# Substitutions in a minibinder against a maleylpyruvate isomerase family enzyme

The target is a mycothiol-dependent enzyme of the maleylpyruvate isomerase family, from Mycobacteriales.

Target sequence: MPKPAVLMARDERSDLLDFLRTLTPEQWNAPSLCRGWSVKDVAAHMISYDDLGIVGMTKRLVKGRLIWANEAGVEEYRHLSATELLETFEQRLTPAGLTAGLGGMIGLVDGTIHHQDIRRALDQPRTIPSERLATVIAAVPSNPRLGAHKRIKGLRLVATDLDWAHGQGQEVRGPAEAIMMAISGRADALSDLAGAGHSTLAARVEIDAAKHDQ

Starting binder sequence: MSYEEQWEKLFKIFLKQIAKLLKSGEVSKEEVIEAIREFARELSSNPSEFEENAMKTLEEALEEL

Computed backbone of the complex, before any changes:
Amino acid sequence: MPKPAVLMARDERSDLLDFLRTLTPEQWNAPSLCRGWSVKDVAAHMISYDDLGIVGMTKRLVKGRLIWANEAGVEEYRHLSATELLETFEQRLTPAGLTAGLGGMIGLVDGTIHHQDIRRALDQPRTIPSERLATVIAAVPSNPRLGAHKRIKGLRLVATDLDWAHGQGQEVRGPAEAIMMAISGRADALSDLAGAGHSTLAARVEIDAAKHDQ
Amino acid sequence: MSYEEQWEKLFKIFLKQIAKLLKSGEVSKEEVIEAIREFARELSSNPSEFEENAMKTLEEALEEL
Repeated sequence: MPKPAVLMARDERSDLLDFLRTLTPEQWNAPSLCRGWSVKDVAAHMISYDDLGIVGMTKRLVKGRLIWANEAGVEEYRHLSATELLETFEQRLTPAGLTAGLGGMIGLVDGTIHHQDIRRALDQPRTIPSERLATVIAAVPSNPRLGAHKRIKGLRLVATDLDWAHGQGQEVRGPAEAIMMAISGRADALSDLAGAGHSTLAARVEIDAAKHDQ
Repeated sequence: MSYEEQWEKLFKIFLKQIAKLLKSGEVSKEEVIEAIREFARELSSNPSEFEENAMKTLEEALEEL
């Protein structure tokens, strides 16, 4: 029986916490792959929805629309020091609130991708456990928040390190982590991918980066 | 239930909550319309259909309140 998504999400948060504890002040303030967000801002985002139920999230989305809702959550935590943020993060290893939604899949997918937003920005790669990565990549194409459906239309995605493929059309091949990141809008991952569909995916990813945050 | 169906169910829950916030006056019609348009642009490959379905669900939810 596969590990429950909420437990994988806790494992993912624990792995990120361990990594965050090693960061220098310069690394905390470095830009992430998320435009306009530092490494610290990404970490705050990942735990910012744990306090929100459906009512609070709904109000935030309506008042701030989709993009502003993420920024509002980050803004609430910007006054914290890195030490204070780490303490909060340690208290929230098991996702709660909206982040626990869909059986933990919201937290698992968001957490895995945003951990990679930090790792890639700092050029400090990790190996994502295979079961966790397989669970996440299976969900990414249909996650409406990530917008992957727009980028992958008419493409066939083929992981080279997992038994996973998705879609029909010109092929884009590479490590599953790179596929996950690229179809989620992260141009940094495009250099790890190949195939006849690469230029199509790259154009779509680069257009999204020019419009607004991911 | 599929992952896609789970997301659709969650979105309907948000629309029902929006109806309650409209009735209580905590959000305005203008804020809701703009939010739905943003969701359609960002979350759907068919924004016109998304917006129409969302507005229909919202209207039905308001009638039930």

All structures and binding effects described here are computed, not measured.

## 1. Positions 4, 14 and 45

After the binder substitutions E to H at position 4, F to N at position 14 and S to T at position 45, predicted affinity stands below that of the starting design, which remains the parent (the best design so far). Neither sequence is placed reliably on the target, so contacts cannot explain the difference.

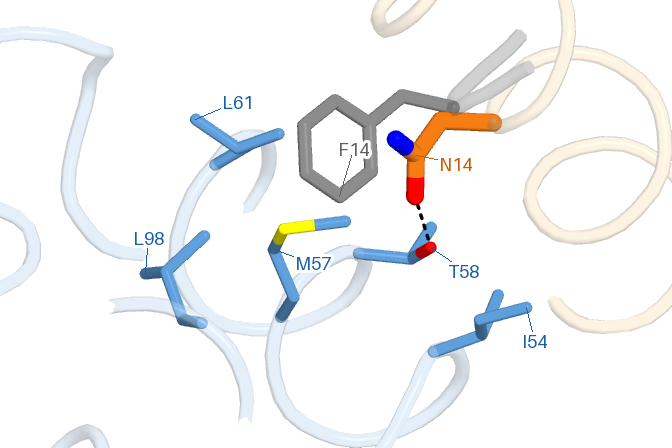
F to N at position 14 (old side chain gray, new orange), with target I54, M57, T58, L61 and L98 in blue. Here and below, any dashes link polar atoms that lie close in one sampled model; the discussion ignores those that don't recur across predictions.

## 2. Positions 3, 41 and 44

The expected effect of Y to S at position 3, R to Q at position 41 and S to L at position 44 is weaker binding. Helix 1 gives up an aromatic ring and helix 2 a positive charge, but the placement remains too uncertain to interpret.

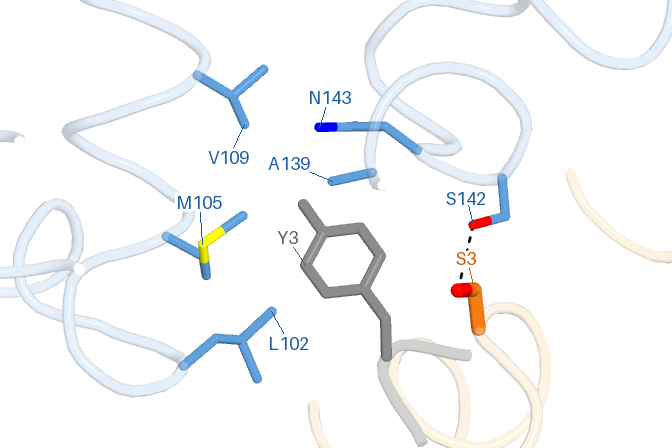
Y to S at position 3, with target L102, M105 and N143.

## 3. Positions 3, 4, 18 and 44

The variant with Y to L at position 3, E to L at position 4, I to K at position 18 and S to Q at position 44 is predicted to be affinity-lowering. No dependable complex emerges to show why.

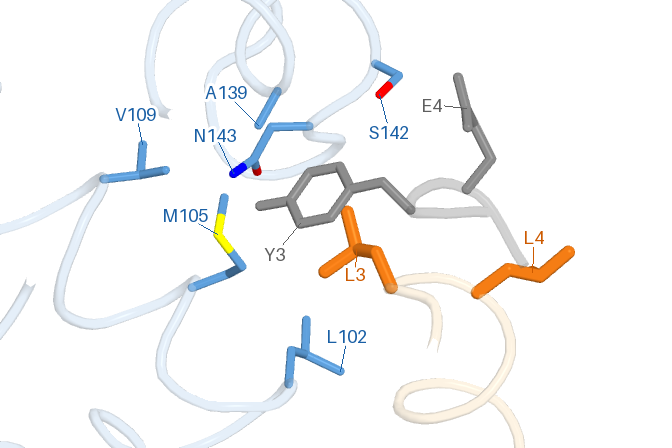
Y to L at position 3 and E to L at position 4, with target M105 and A139.

## 4. Positions 14, 17 and 38

In this binder, F to S at position 14, Q to Y at position 17 and E to I at position 38 reduce predicted binding. The interface is still unresolved, and the starting design remains the parent.

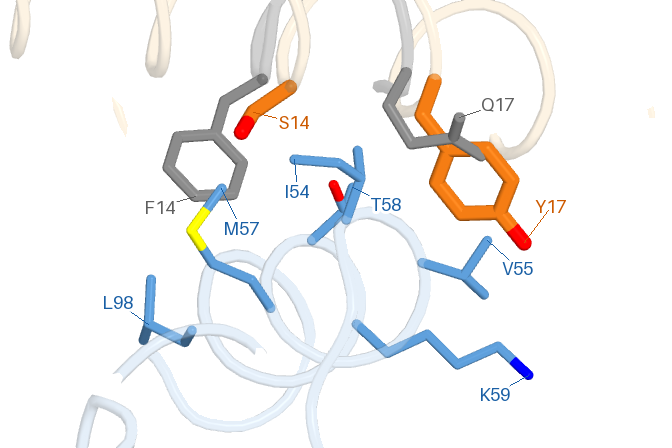
F to S at position 14 and Q to Y at position 17, with target I54, V55 and T58.

## 5. Positions 14, 17, 34 and 42

For the binder carrying F to I at position 14, Q to V at position 17, E to D at position 34 and E to D at position 42, modelled association is favored over the parent. All four substitutions are carried forward.

A defined complex now appears. Binder V17 rests against target V55 and T58, while binder I14 grazes target I54 and T58. On helix 2, D42 just reaches target K150 and D34 has no consistent partner. Compact, branched hydrophobic side chains plausibly suit this largely nonpolar stretch of target helix, although no substitution is isolated.

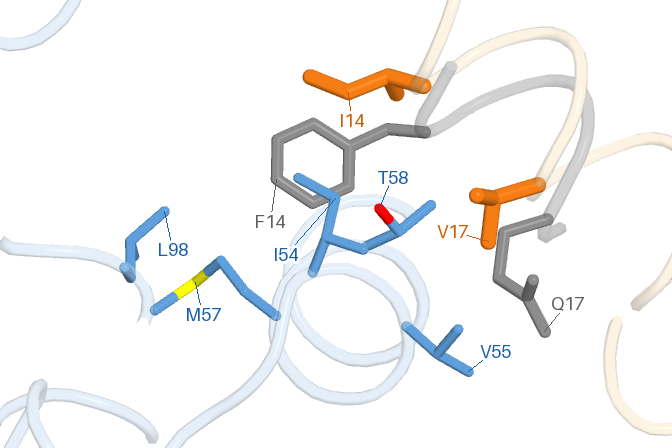
F to I at position 14 and Q to V at position 17, with target I54, V55 and T58.

## 6. Positions 17 and 41

Together, V to I at position 17 and R to H at position 41 leave predicted binding essentially unmoved, and the parent is retained. The larger I17 adds target I54 to its contacts, while H41 loses a marginal contact with target K150. The effects may be small or may cancel.

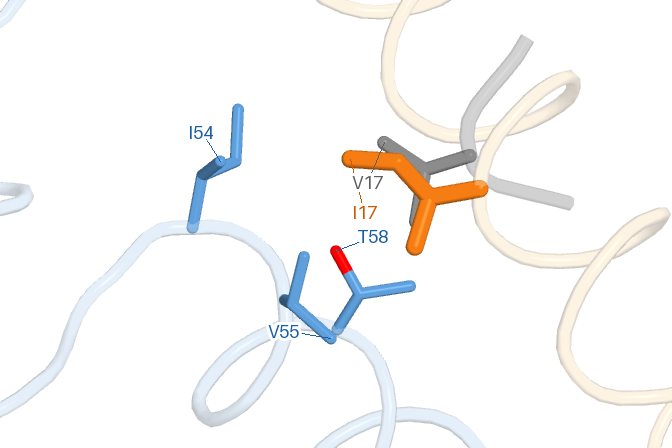
V to I at position 17, with target I54, V55 and T58.

## 7. Positions 38 and 39

After E to V at position 38 and F to W at position 39, computed affinity stands above that of the parent, which this variant replaces.

Both sites lie in helix 2. V38 leans on target R65, whereas E38 had no lasting contact, and W39 covers target L61 and V62, whereas F39 reached only L61. The broader ring probably buries more nonpolar surface, though either substitution could drive the gain. Elsewhere, binder I14, E26 and D34 gain packing against target M57, K59 and R65, respectively.

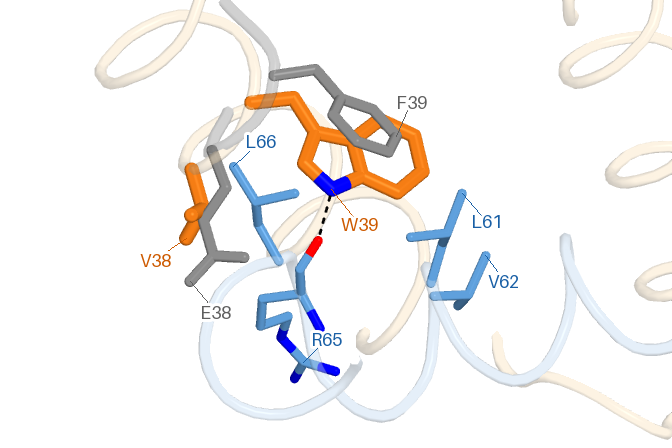
F to W at position 39 and E to V at position 38, with target L61, V62 and R65 and the old binder overlaid on the new pose.

## 8. Positions 27, 45 and 56

The expected effect of V to L at position 27, S to K at position 45 and K to R at position 56 is stronger binding, making this variant the parent.

In the binder's loops, L27 keeps target V62 and adds K63, and K45 lies against target H149, where serine only brushed H149 and K150. Position 56, in helix 3, remains without a stable contact. Binder L21 gains target V55, but the backbone hydrogen bond between binder E26 and target K63 is lost, as is packing of binder E31 and A35 against target K63 and R65, respectively. The longer reach of the loop side chains may outweigh these losses.

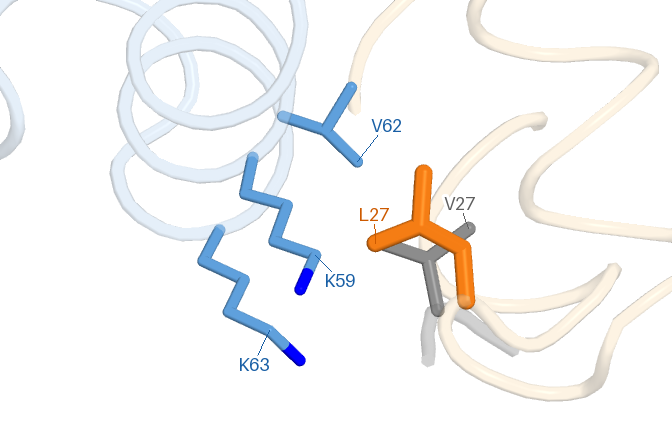
V to L at position 27, with target K59, V62 and K63.

## 9. Positions 3, 21 and 26

The variant with Y to R at position 3, L to F at position 21 and E to D at position 26 is predicted to be strongly affinity-lowering, and it has no reliable placement.

In the parent, Y3 nestles among target L102, M105, A139, S142 and N143, hydrogen bonding to the last. Binder L21 meets target V55, T58 and K59, and binder E26 forms a salt bridge with that lysine. A charge in a partly nonpolar site, a bulkier ring or a shorter acid could each disturb these contacts.

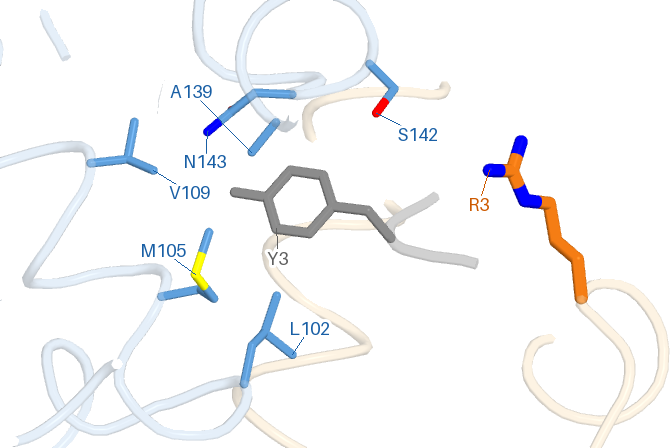
Y to R at position 3, overlaid on the parent's pose, with target L102, M105 and N143.

## 10. Positions 13, 17, 21 and 34

In this binder, I to M at position 13, V to M at position 17, L to I at position 21 and D to E at position 34 sharply reduce predicted binding. Positions 17 and 21 keep their partners. However, position 13 loses target I54, binder I14 loses target M57, and binder E34 touches target R65 without the former salt bridge. Looser helix 1 packing and the missing ion pair may both contribute.

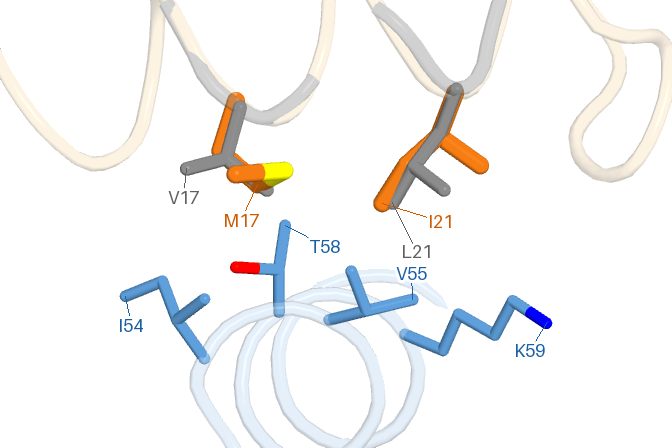
L to I at position 21 and V to M at position 17, with target V55, T58 and K59.

## 11. Positions 14, 18, 35 and 43

With I to H at position 14, I to F at position 18, A to L at position 35 and L to R at position 43, modelled association is heavily disfavored relative to the parent.

The parent's I14 contacts target M57, its I18 and A35 both meet target V62, and its L43 sits against target L66, P144 and R145. Crowding around target V62 or repulsion from target R145 is plausible, but the variant's complex is too uncertain to confirm either.

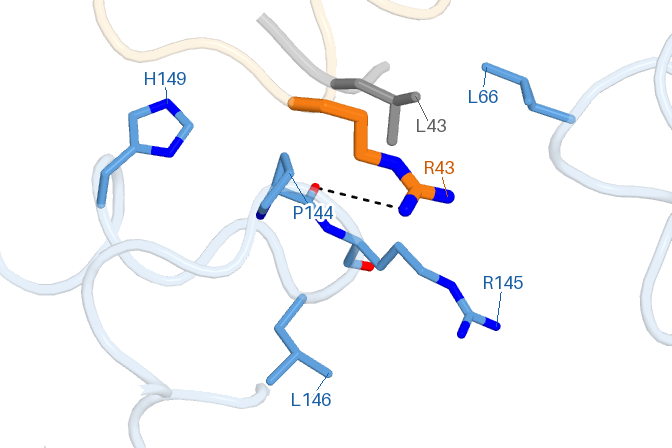
L to R at position 43, with target L66, P144 and R145.

## 12. Positions 3, 21, 35 and 43

Together, Y to I at position 3, L to F at position 21, A to S at position 35 and L to A at position 43 push predicted binding far downward. All four positions contact the target in the parent, and no defined complex survives. Among other possible causes, alanine may be too short to reach target L66 and P144.

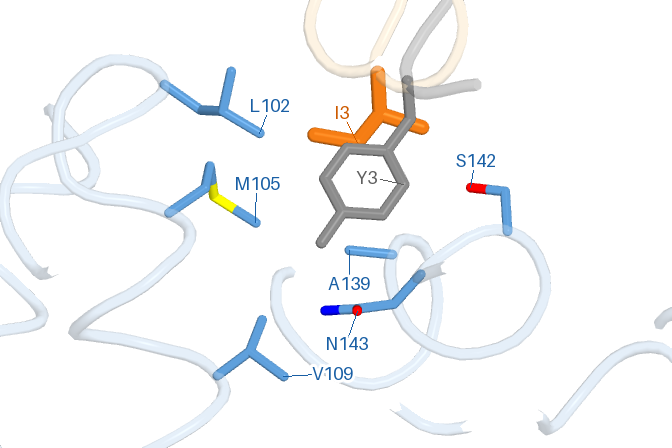
Y to I at position 3, with target M105, A139 and N143.

## 13. Positions 7, 14, 21 and 35

After W to M at position 7, I to N at position 14, L to E at position 21 and A to Q at position 35, computed affinity stands far below that of the parent. The W7 ring, which spans target L102, I106, P144 and R145, is removed, and three nonpolar contact residues turn polar. Lost hydrophobic burial may explain why the variant finds no settled position.

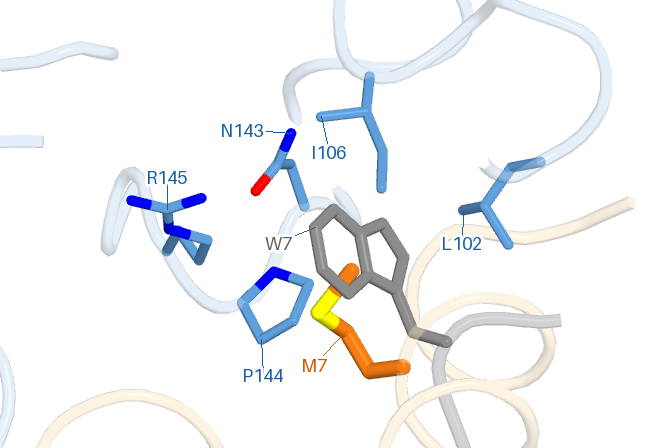
W to M at position 7, overlaid on the parent's pose, with target L102, I106 and P144.

## 14. Positions 3, 13, 17 and 31

The expected effect of Y to A at position 3, I to H at position 13, V to L at position 17 and E to Y at position 31 is much weaker binding. Tyrosine cannot reproduce the salt bridge from binder E31 to target K63, and histidine may suit target I54 poorly. The variant's own contacts cannot be assigned.

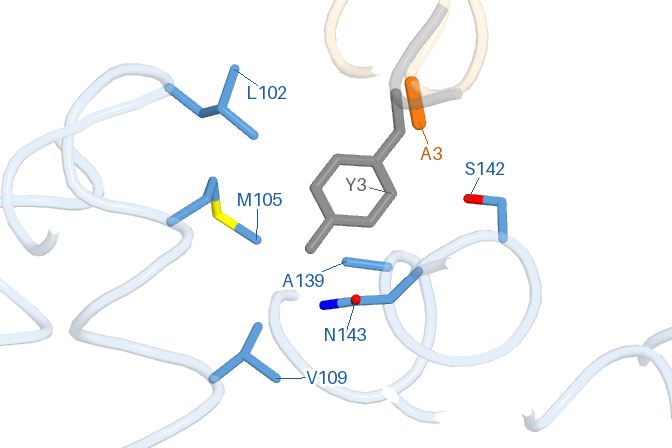
Y to A at position 3, with target L102, A139 and N143.

## 15. Positions 14, 38 and 42

The variant with I to F at position 14, V to E at position 38 and D to E at position 42 is predicted to be strongly affinity-lowering.

Yet F14 extends from target M57 to I54 and L61, binder E38 adds a salt bridge to target R65 and a hydrogen bond to the target L66 backbone, and binder E42 gains target L66. Binder D34 does lose its packing against target R65, perhaps through competition between the acids, but the contacts do not explain so large a drop.

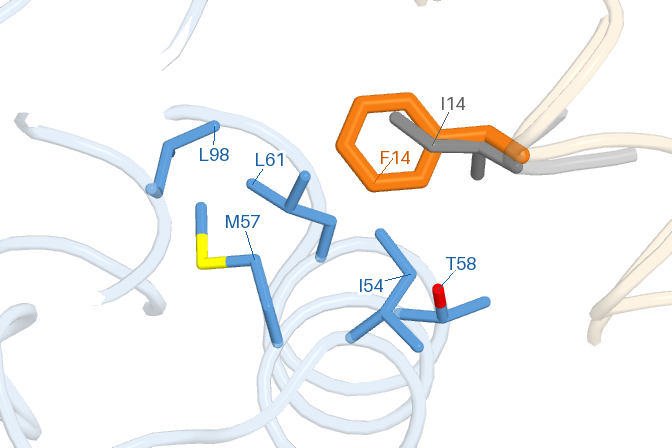
I to F at position 14, with target I54, M57 and L61.

## 16. Positions 3, 17, 18 and 42

For the binder carrying Y to L at position 3, V to E at position 17, I to S at position 18 and D to E at position 42, modelled association is favored over the parent. This variant succeeds variant 8.

L3 retains only target A139, giving up the hydrogen bond, and binder S18 merely skims target T58 and V62. Binder E17 keeps target I54, V55 and T58, presumably through its methylene groups, while binder E42 brushes target P144 and K150. Elsewhere, binder E31 and A35 gain packing against target R65, and binder V38 against target I67. Closer seating of helix 2 may compensate for the losses on helix 1.

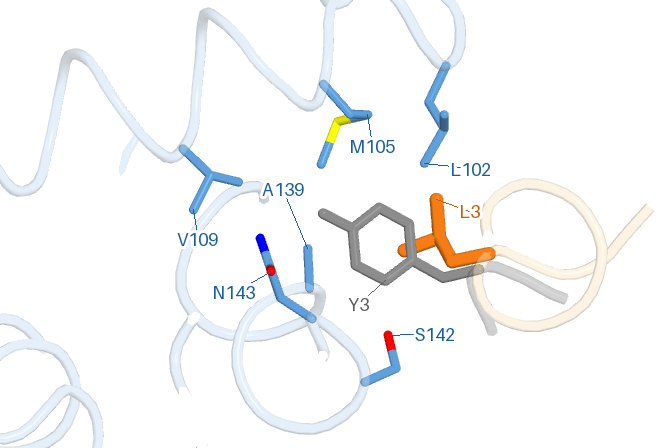
Y to L at position 3, with target M105, A139 and N143.

## 17. Positions 17, 26, 31 and 34

Together, E to P at position 17, E to N at position 26, E to H at position 31 and D to F at position 34 push predicted binding steeply downward, leaving no credible placement. Binder E26, E31 and D34 had formed salt bridges with target K59, K63 and R65, respectively. Their removal probably costs charge complementarity, and proline may also distort helix 1.

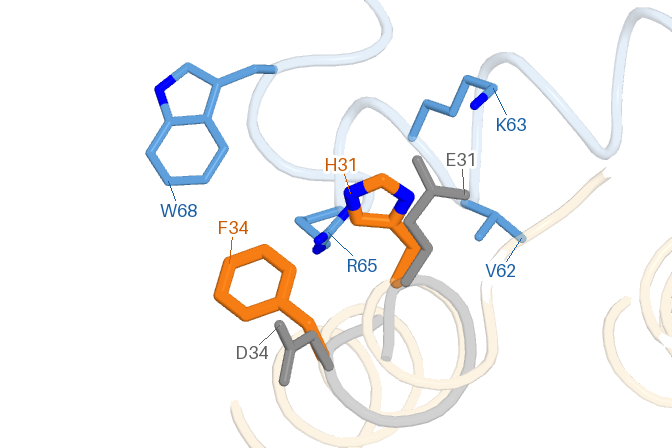
E to H at position 31 and D to F at position 34, overlaid on the parent's pose, with target K63 and R65.

## 18. Positions 3, 17, 34 and 43

After L to V at position 3, E to L at position 17, D to N at position 34 and L to K at position 43, predicted affinity stands far below that of the parent.

V3 only grazes target A139 and S142, binder L17 keeps just target I54, and binder N34 loses the salt bridge to target R65, against which binder E31 and A35 no longer pack. Binder K43 hydrogen bonds to the target R145 backbone but loses target P144. The cost is probably shared among these sites.

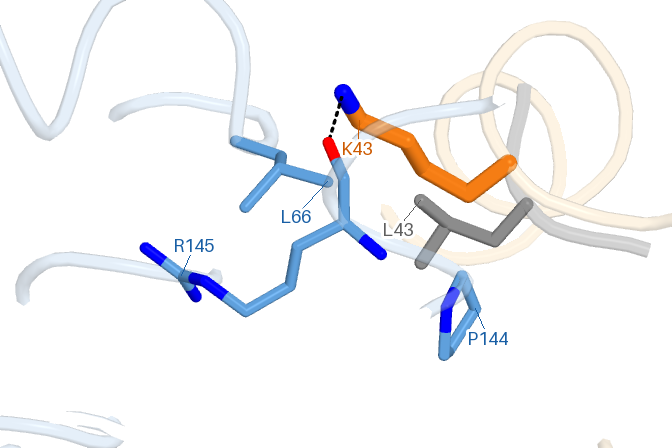
L to K at position 43, with target L66, P144 and R145.

## What the predictions favor

Variant 16 is the best design overall, with predicted binding far stronger than that of the starting design.

Final binder sequence: MSLEEQWEKLFKIILKESAKLLKSGELSKEEVIDAIRVWARELSKNPSEFEENAMRTLEEALEEL

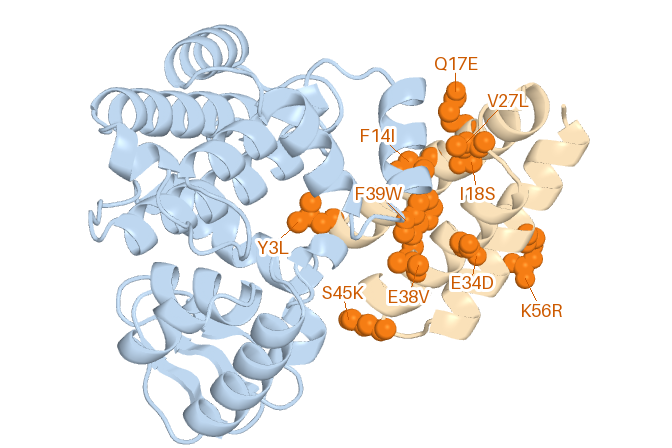
The final complex, with the target pale blue, the binder pale orange and side chains that differ from the start as orange spheres.

The predictions favor a hydrophobic binder face bordered by acids. Binder I13, I14, L21, L27, A35 and W39 cover the target helix from I54 to K63, and binder V38 meets the following loop at target R65 and I67. Binder W7 and L10 contact target L102, while binder L43 bridges target L66 and P144. The acids E26, E31 and D34 pair with target K59, K63 and R65, and binder K45 reaches target H149.

Position 3 can do without tyrosine's hydrogen bond, and position 17 accepts V, I or E in suitable backgrounds. Disfavored variants include those that remove the bordering acids, put polar or aromatic residues at position 14, enlarge A35, or replace the binder's W7, L21 or L43. Because substitutions always come in groups, these preferences are inferences, and extra contacts alone do not ensure stronger predicted binding.